Q: The target is the metallothiol transferase FosB from Alkalicoccobacillus: MIQGLGHITFSVTNMARSVRFYQAILGASPTVHGEKTAYFEVAGLWIALNLEDGIPRKDIYDSYTHVAFSVRSQDLTRLRLLLESIDADILPGRNRSVEGEGDSIYFRDPDGHLLEFHTGNITQRKEHYKKTNPSLLTNFND

The starting binder is a nanobody: QVQLVESGGGLVQVGGSLRLSCVVSGSIRSLHDVGWYRQAPGKRREMVADIDFKRDTKYAGSVKGRFTISRDNAKKTSYLQMNNVKPEDTGVYYCRLLNKKEYWGQGTQVTVSS

In silico complex, binder last:
């Protein structure tokens, strides 16, 4: 049976550039770092970068597929300033901060992968749906 | 420097279809929020359709069900598919990009004739 999330791999075109980016947003140096591979270990996560040249990348930009990092609400302002300081591609949300969904900062890595800093959690989201759209809920006993 | 260039305008018969394109060029790494607005003679510019980076869409009531906005992020292009057009759809159609700043195209004329 599945034991948990093992790792997430991002395909990158420039290892040094991506290591600098992920080192900044994760607040940690890589624990494995070579020419074609880098690993970060942060908050129980294994984030991997693999160097890949010459592959199509348009689908990265066309997809909503993303990774959200959980952060505390009190850190959002500091994290936005961090993203600005590294000139990240920060995506403006459409005034979507609503009760029960938490707050988010969406941004892209240097190769266009969509990332998110998010303050909400699944328990909070389910409580929100109990009030606004209970048909989305499938089971109480978890 | 950011430029928005609309294309695809022209004459179209009532009930017909037309597809508008907006190509964004210059120092933009990705499209954030994209929209289409229109202005009929003697009228204020009004929102027609809008699509955000999550691909959530909004439409003016007068075009809902007839027009479809879409985007190709890799080509930095947005599209407005106009189906079953009506005389009141006549006007200049403007592409709008809302990234960190707001950018507008110069517009493309759409004329619906009987």
């Amino acid at each position: 049976m599945i034991q948990g999330l093992g790792h997430i791999t991002f395909s990158v075109t420039n290892m040094a550039r991506s290591v600098r980016f992920y080192q900044a947003i994760l607040g940690a140096s890589p624990t494995v770092h070579g020419e074609k591979t880098a690993y970060f270990e942060v908050a129980g996560l294994w984030i991997a970068l693999n160097l890949e040249d010459g592959i199509p990348r348009k689908d990265i930009y066309d997809s909503y597929t993303h990774v959200a990092f959980s952060v505390r609400s009190q850190d959002l302002t500091r994290l936005r300033l961090l993203l600005e300081s590294i000139d990240a591609d920060i995506l403006p949300g459409r005034n979507r901060s609503v009760e029960g969904e938490g707050d988010s900062i969406y941004f892209r890595d240097p190769d266009g992968h969509l990332l998110e800093f998010h303050t909400g959690n699944i328990t909070q989201r389910k409580e929100h749906y109990k009030k606004t759209n209970p048909s989305l809920l499938t089971n109480f006993n978890d | 420097q950011v430029q928005l260039v609309e294309s695809g305008g022209g004459l179209v018969q009532v009930g017909g279809s037309l597809r508008l394109s907006c190509v964004v060029s210059g120092s933009i790494r990705s499209l954030h929020d994209v929209g289409w607005y229109r202005q009929a003679p003697g009228k204020r510019r009004e929102m027609v359709a809008d699509i955000d980076f999550k691909r959530d869409t909004k439409y003016a009531g007068s075009v809902k069900g007839r027009f479809t906005i879409s985007r190709d992020n890799a080509k930095k292009t947005s599209y407005l598919q106009m189906n079953n057009v009506k005389p009141e759809d006549t006007g200049v159609y403007y592409c709008r990009l809302l990234n960190k700043k707001e950018y507008w195209g110069q517009g493309t004329q759409v004329t619906v004739s009987s």

How does it sit?

A: The predictions give it no reliable position on the target. All structures and binding changes here are computed, with none confirmed by measurement. Residues are numbered sequentially along each chain, rather than by an antibody scheme.

Q: What do the binder's CDR2 substitutions Asp56→Trp and Lys58→Trp do in the first round?

A: Computed binding goes down. Bulky aromatics replace charged side chains, but the pose remains uncertain, so contacts cannot explain the loss.

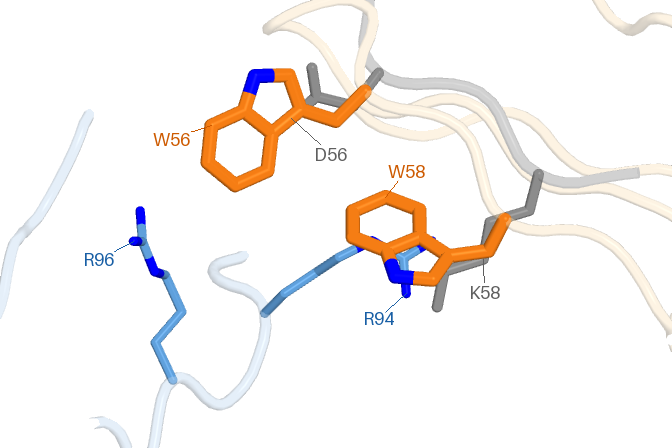
Asp56→Trp and Lys58→Trp near target Arg94 and Arg96, with old side chains gray, new ones orange and target residues blue. In every panel, a dashed line is a polar contact in that particular model; the text goes by what most predictions agree on, which may be fewer bonds.

Q: What about Ser30→His in CDR1 with Phe53→Tyr in CDR2?

A: The pair is predicted to impair binding. Both side chains grow, and the binder still has no settled placement.

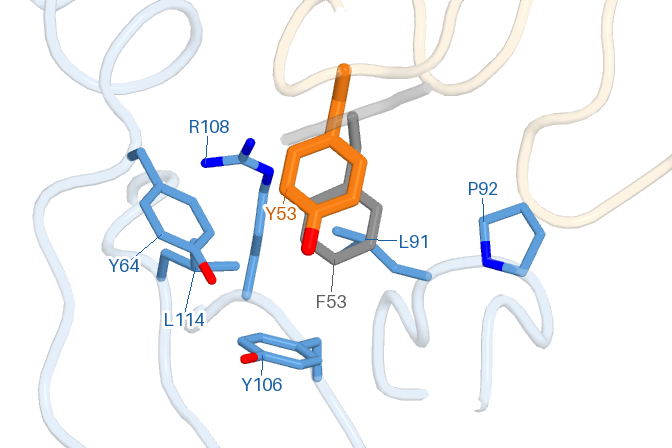
Phe53→Tyr with target Tyr64, Leu91, Tyr106 and Leu114.

Q: And Asp52→Trp in CDR2?

A: Computed binding drops. It trades a small acid for a large ring, with no dependable pose to interpret.

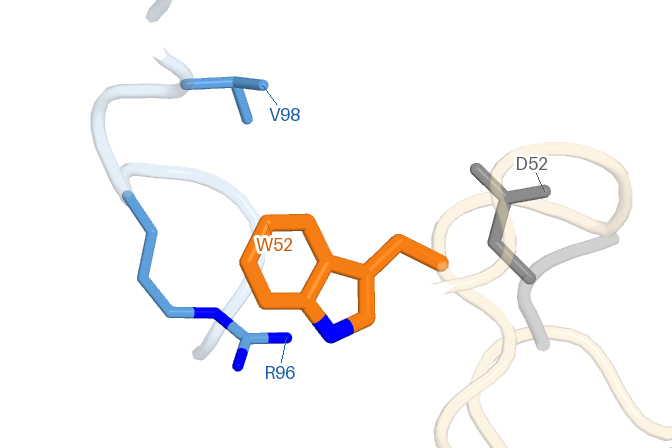
Asp52→Trp near target Arg96 and Val98, with the old binder overlaid on the new pose.

Q: How do Lys54→Asn and Arg55→Asn fare?

A: They are predicted to impair binding. CDR2 loses positive charge, and its placement stays unresolved.

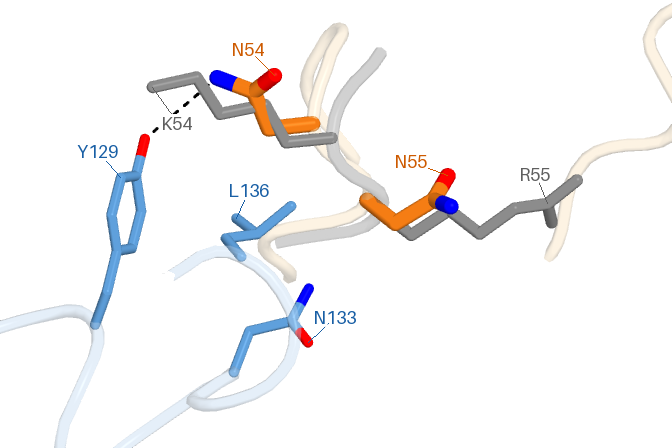
Lys54→Asn and Arg55→Asn near target Tyr129, Asn133 and Leu136, with the old binder overlaid.

Q: What does Phe53→Leu do?

A: Computed binding falls. Leucine is hydrophobic too, so the ring may matter, though there is no trustworthy pose to show why.

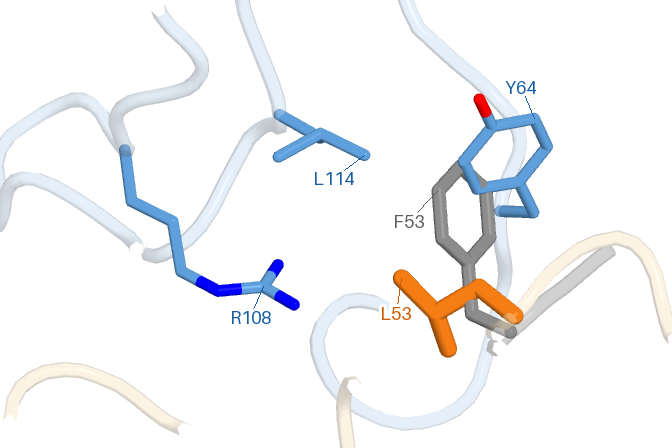
Phe53→Leu near target Tyr64, Arg108 and Leu114, with the old binder overlaid.

Q: And His32→Arg in CDR1 with Lys54→Met?

A: Predicted binding goes down, again without a clear pose. The starting design remains the best design so far.

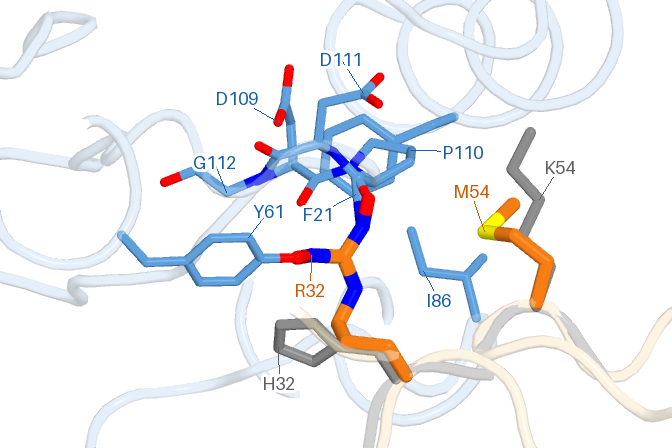
His32→Arg and Lys54→Met near target Tyr61, Asp109 and Asp111, with the old binder overlaid.

Q: What happens with His32→Asp?

A: It is predicted to improve binding and is carried forward. A defined pose emerges, with binder Asp32 resting against Pro92 in a target loop. It also lies near the target's Asp89, which should repel it, so these contacts only partly explain the gain.

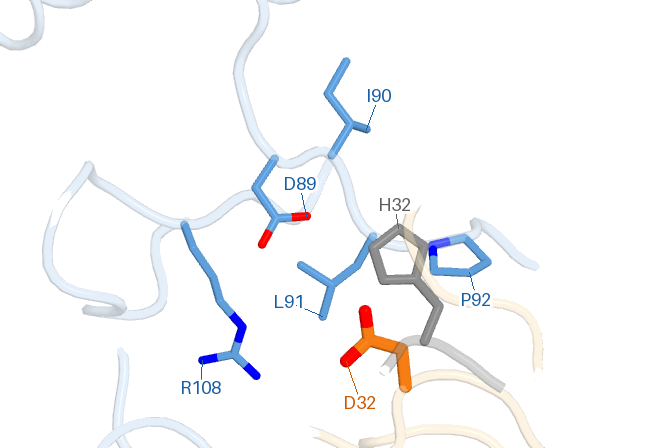
His32→Asp with target Asp89, Pro92 and Arg108.

Q: What do Asp33→Met in CDR1 and Asp56→Tyr add up to?

A: Computed binding goes up, and both are kept. Binder Asp33 lay against target Pro92, whereas Met33 reaches Arg94 too, plausibly because a longer, nonpolar chain suits the proline ring and arginine's hydrocarbon stem. Binder position 56 swaps a backbone hydrogen bond with Arg94 for packing against it, and binder Asp52 gains a hydrogen bond to Arg94's backbone. Neither substitution can be credited alone.

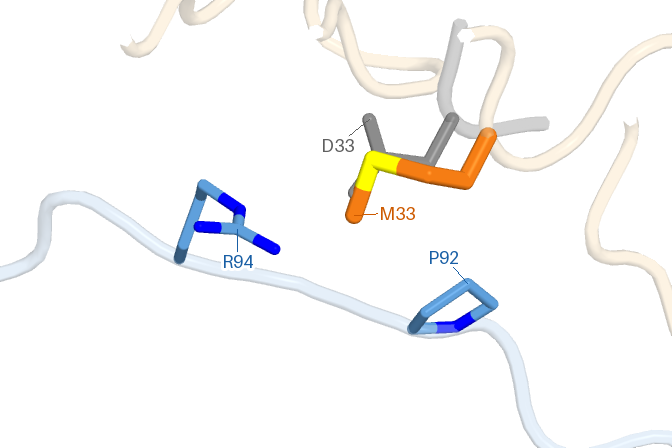
Asp33→Met with target Pro92 and Arg94.

Q: How does Arg29→Phe in CDR1 compare?

A: Computed binding falls sharply. Binder Arg29 packed against and hydrogen-bonded to Tyr61 on a target helix, while Phe29 finds no lasting contact. The pose shifts: binder Ile28 meets target Asp62, but binder Asp32 leaves Pro92 and Phe53 leaves Leu114. A rigid ring seems a poor replacement for the long, flexible chain.

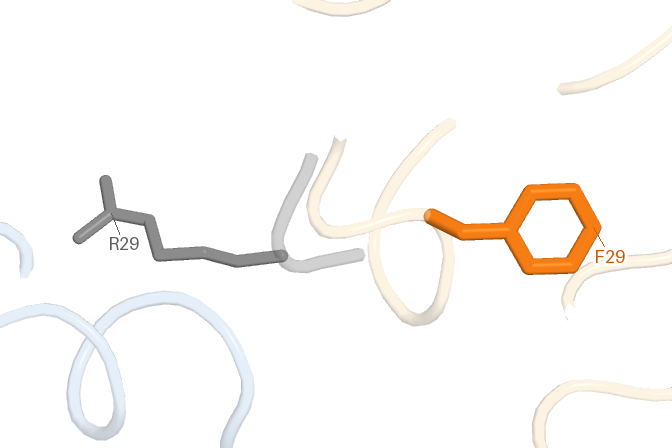
Arg29→Phe with the old binder overlaid and no target residue close enough to draw.

Q: And Lys58→Glu?

A: Predicted binding holds about level, so it is set aside. Binder Lys58 placed a positive charge beside target Arg94. Glu58 keeps the packing without that repulsion, and binder Lys54 no longer sits near target Arg96. Easing these like charges is apparently insufficient.

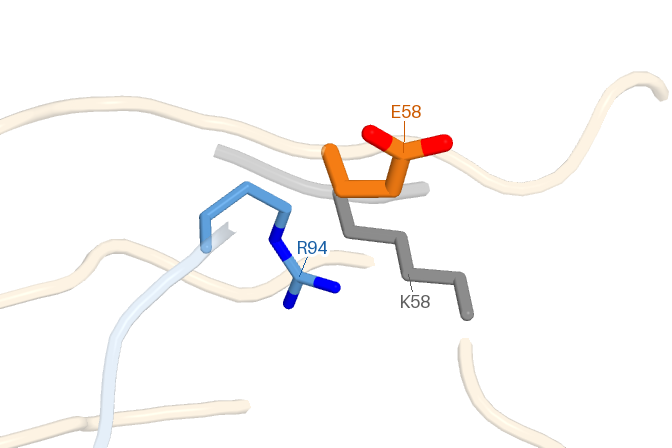
Lys58→Glu with target Arg94.

Q: What about Thr57→Ile in CDR2 together with Lys58→Glu?

A: Computed binding hardly moves, and the pair is not kept. Binder Glu58 now forms a salt bridge with target Arg94, while neither residue at 57 touches the target consistently. An added salt bridge need not bring a predicted gain.

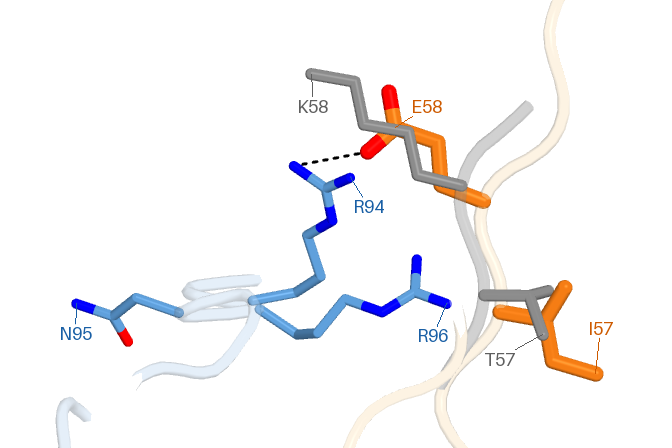
Thr57→Ile and Lys58→Glu with target Arg94, Asn95 and Arg96.

Q: What follows from Phe53→Ile with Thr57→Ser?

A: They are predicted to impair binding severely. Binder Phe53 nestles among the target's Tyr64, Leu91, Tyr106 and Leu114; Ile53 loses Tyr106. Binder Ser57 only grazes Arg94. Binder Asp52 trades its hydrogen bond to Arg94's backbone for a salt bridge, and framework Asn73 bonds to the backbone of target Asp62, without compensating. Given the leucine result, the missing ring is the likelier cause, though this round does not isolate it.

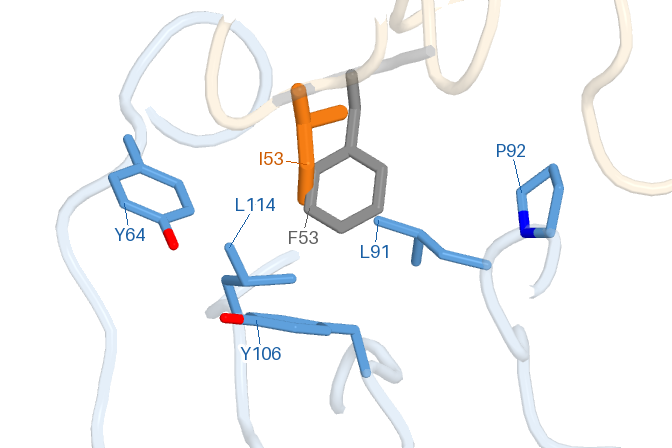
Phe53→Ile with target Tyr64, Leu91, Tyr106 and Leu114.

Q: And Lys58→Glu with Leu98→Gln in CDR3?

A: Computed binding is essentially unchanged, so neither is kept. Binder Glu58 again relieves the like charge at target Arg94, and Lys54's with Arg96 disappears. Binder Gln98 lies against Pro92 as leucine did, suggesting that this spot tolerates a polar side chain.

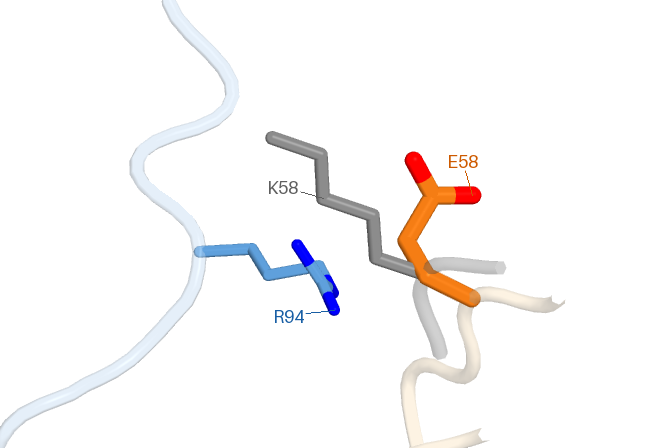
Lys58→Glu with target Arg94.

Q: What does Tyr56→Asp do with Lys58→Glu?

A: Computed binding goes up, making this the best design so far. Binder position 56, back to its starting residue, now only brushes target Arg94. Binder Glu58 forms a salt bridge with that arginine, and Asp52 exchanges its hydrogen bond to Arg94's backbone for packing and a salt bridge. Binder Asn73 also hydrogen-bonds to target Asp62's backbone. Since Glu58 alone made little difference, removing the tyrosine may let the acids settle around Arg94.

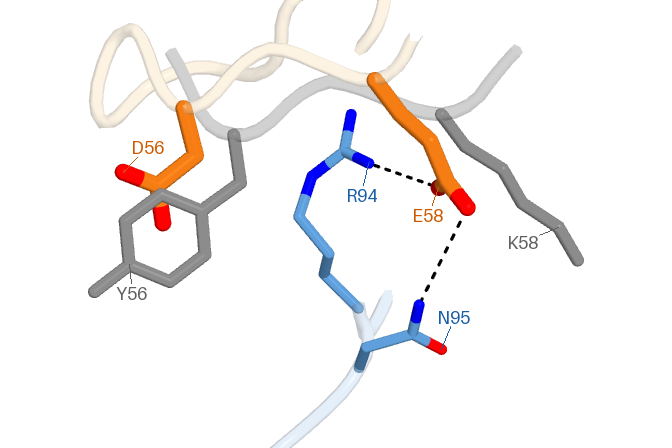
Tyr56→Asp and Lys58→Glu with target Arg94 and Asn95.

Q: How does Arg29→Lys fare?

A: Predicted binding stays about the same, and arginine is retained. Binder Lys29 loses the hydrogen bond to target Tyr61 but still packs against it, suggesting that a long chain along the ring matters more than that bond.

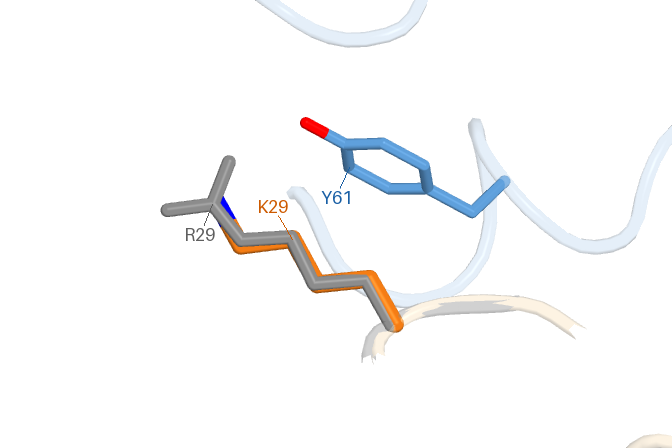
Arg29→Lys with target Tyr61.

Q: And Arg29→Gly with Ile51→Leu in CDR2?

A: Computed binding goes down steeply. Binder Gly29 gives up the hydrogen bond and nearly all contact with target Tyr61, while position 51 skims Arg94 either way. The binder's Asn73 and Lys76 lose their bonds to target Asp62, although its Arg55 gains one to that residue's backbone. Losing the side chain at 29 is the probable cause, but the leucine may contribute.

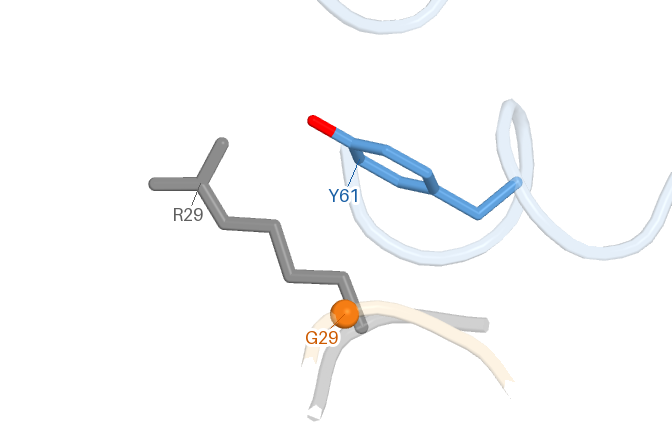
Arg29→Gly with target Tyr61.

Q: What about Thr57→Ile alone?

A: Computed binding shows little change, and it is not adopted. Either side chain makes only glancing contact with target Arg94. Binder Asp52's packing on Arg94 and Asn73's hydrogen bond to Asp62 disappear at no evident cost.

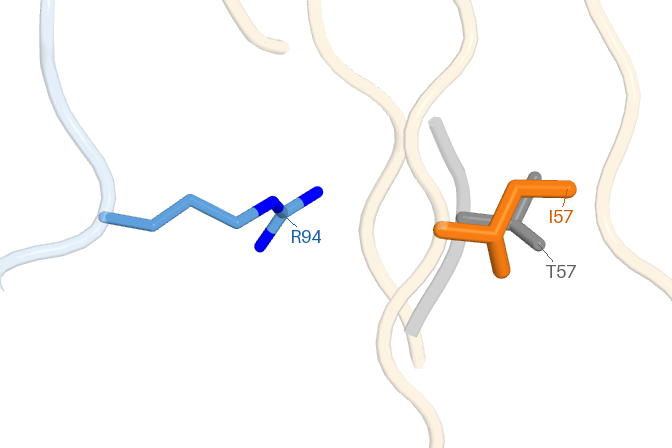
Thr57→Ile with target Arg94.

Q: Which design is best overall?

A: The one carrying His32→Asp, Asp33→Met and Lys58→Glu: QVQLVESGGGLVQVGGSLRLSCVVSGSIRSLDMVGWYRQAPGKRREMVADIDFKRDTEYAGSVKGRFTISRDNAKKTSYLQMNNVKPEDTGVYYCRLLNKKEYWGQGTQVTVSS

It is predicted to bind far better than the start, with moderate confidence in the modelled interface.

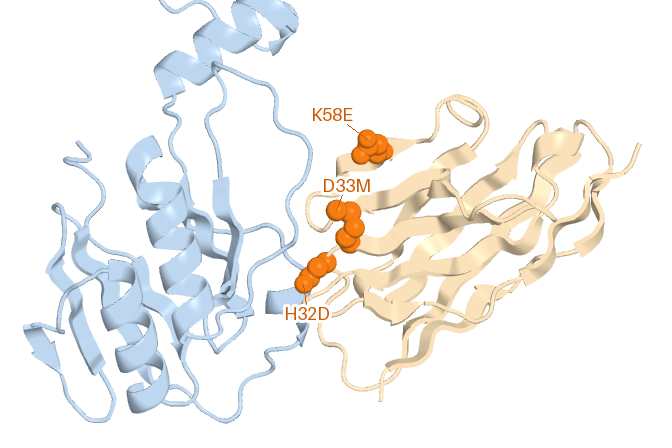
The final complex, with the target pale blue, the binder pale orange and side chains differing from the start as orange spheres.

Q: What does this target want from a binder?

A: The predictions favor acids around the target's Arg94, where binder Asp50, Asp52 and Glu58 form salt bridges, with Asp preferred to Tyr at 56 in that setting. They favor Phe53 in the hydrophobic patch of Tyr64, Leu91, Tyr106 and Leu114, and a long, basic side chain at 29, Arg or Lys, against Tyr61.

Binder Asp32, Met33 and Leu98 cover target Pro92. In the final model Asp32 also forms a salt bridge with Arg108, which may offset its closeness to Asp89. At the edges, binder Lys76 pairs with target Asp62 and Lys100 with Asp87, though neither lysine is varied.

Position 57 appears to tolerate Ile, and 98 Gln. The predictions argue against Phe and probably Gly at 29, aliphatic replacements for Phe53, and tryptophan at 52 or at 56 and 58 together, though the tryptophan results rest on uncertain poses.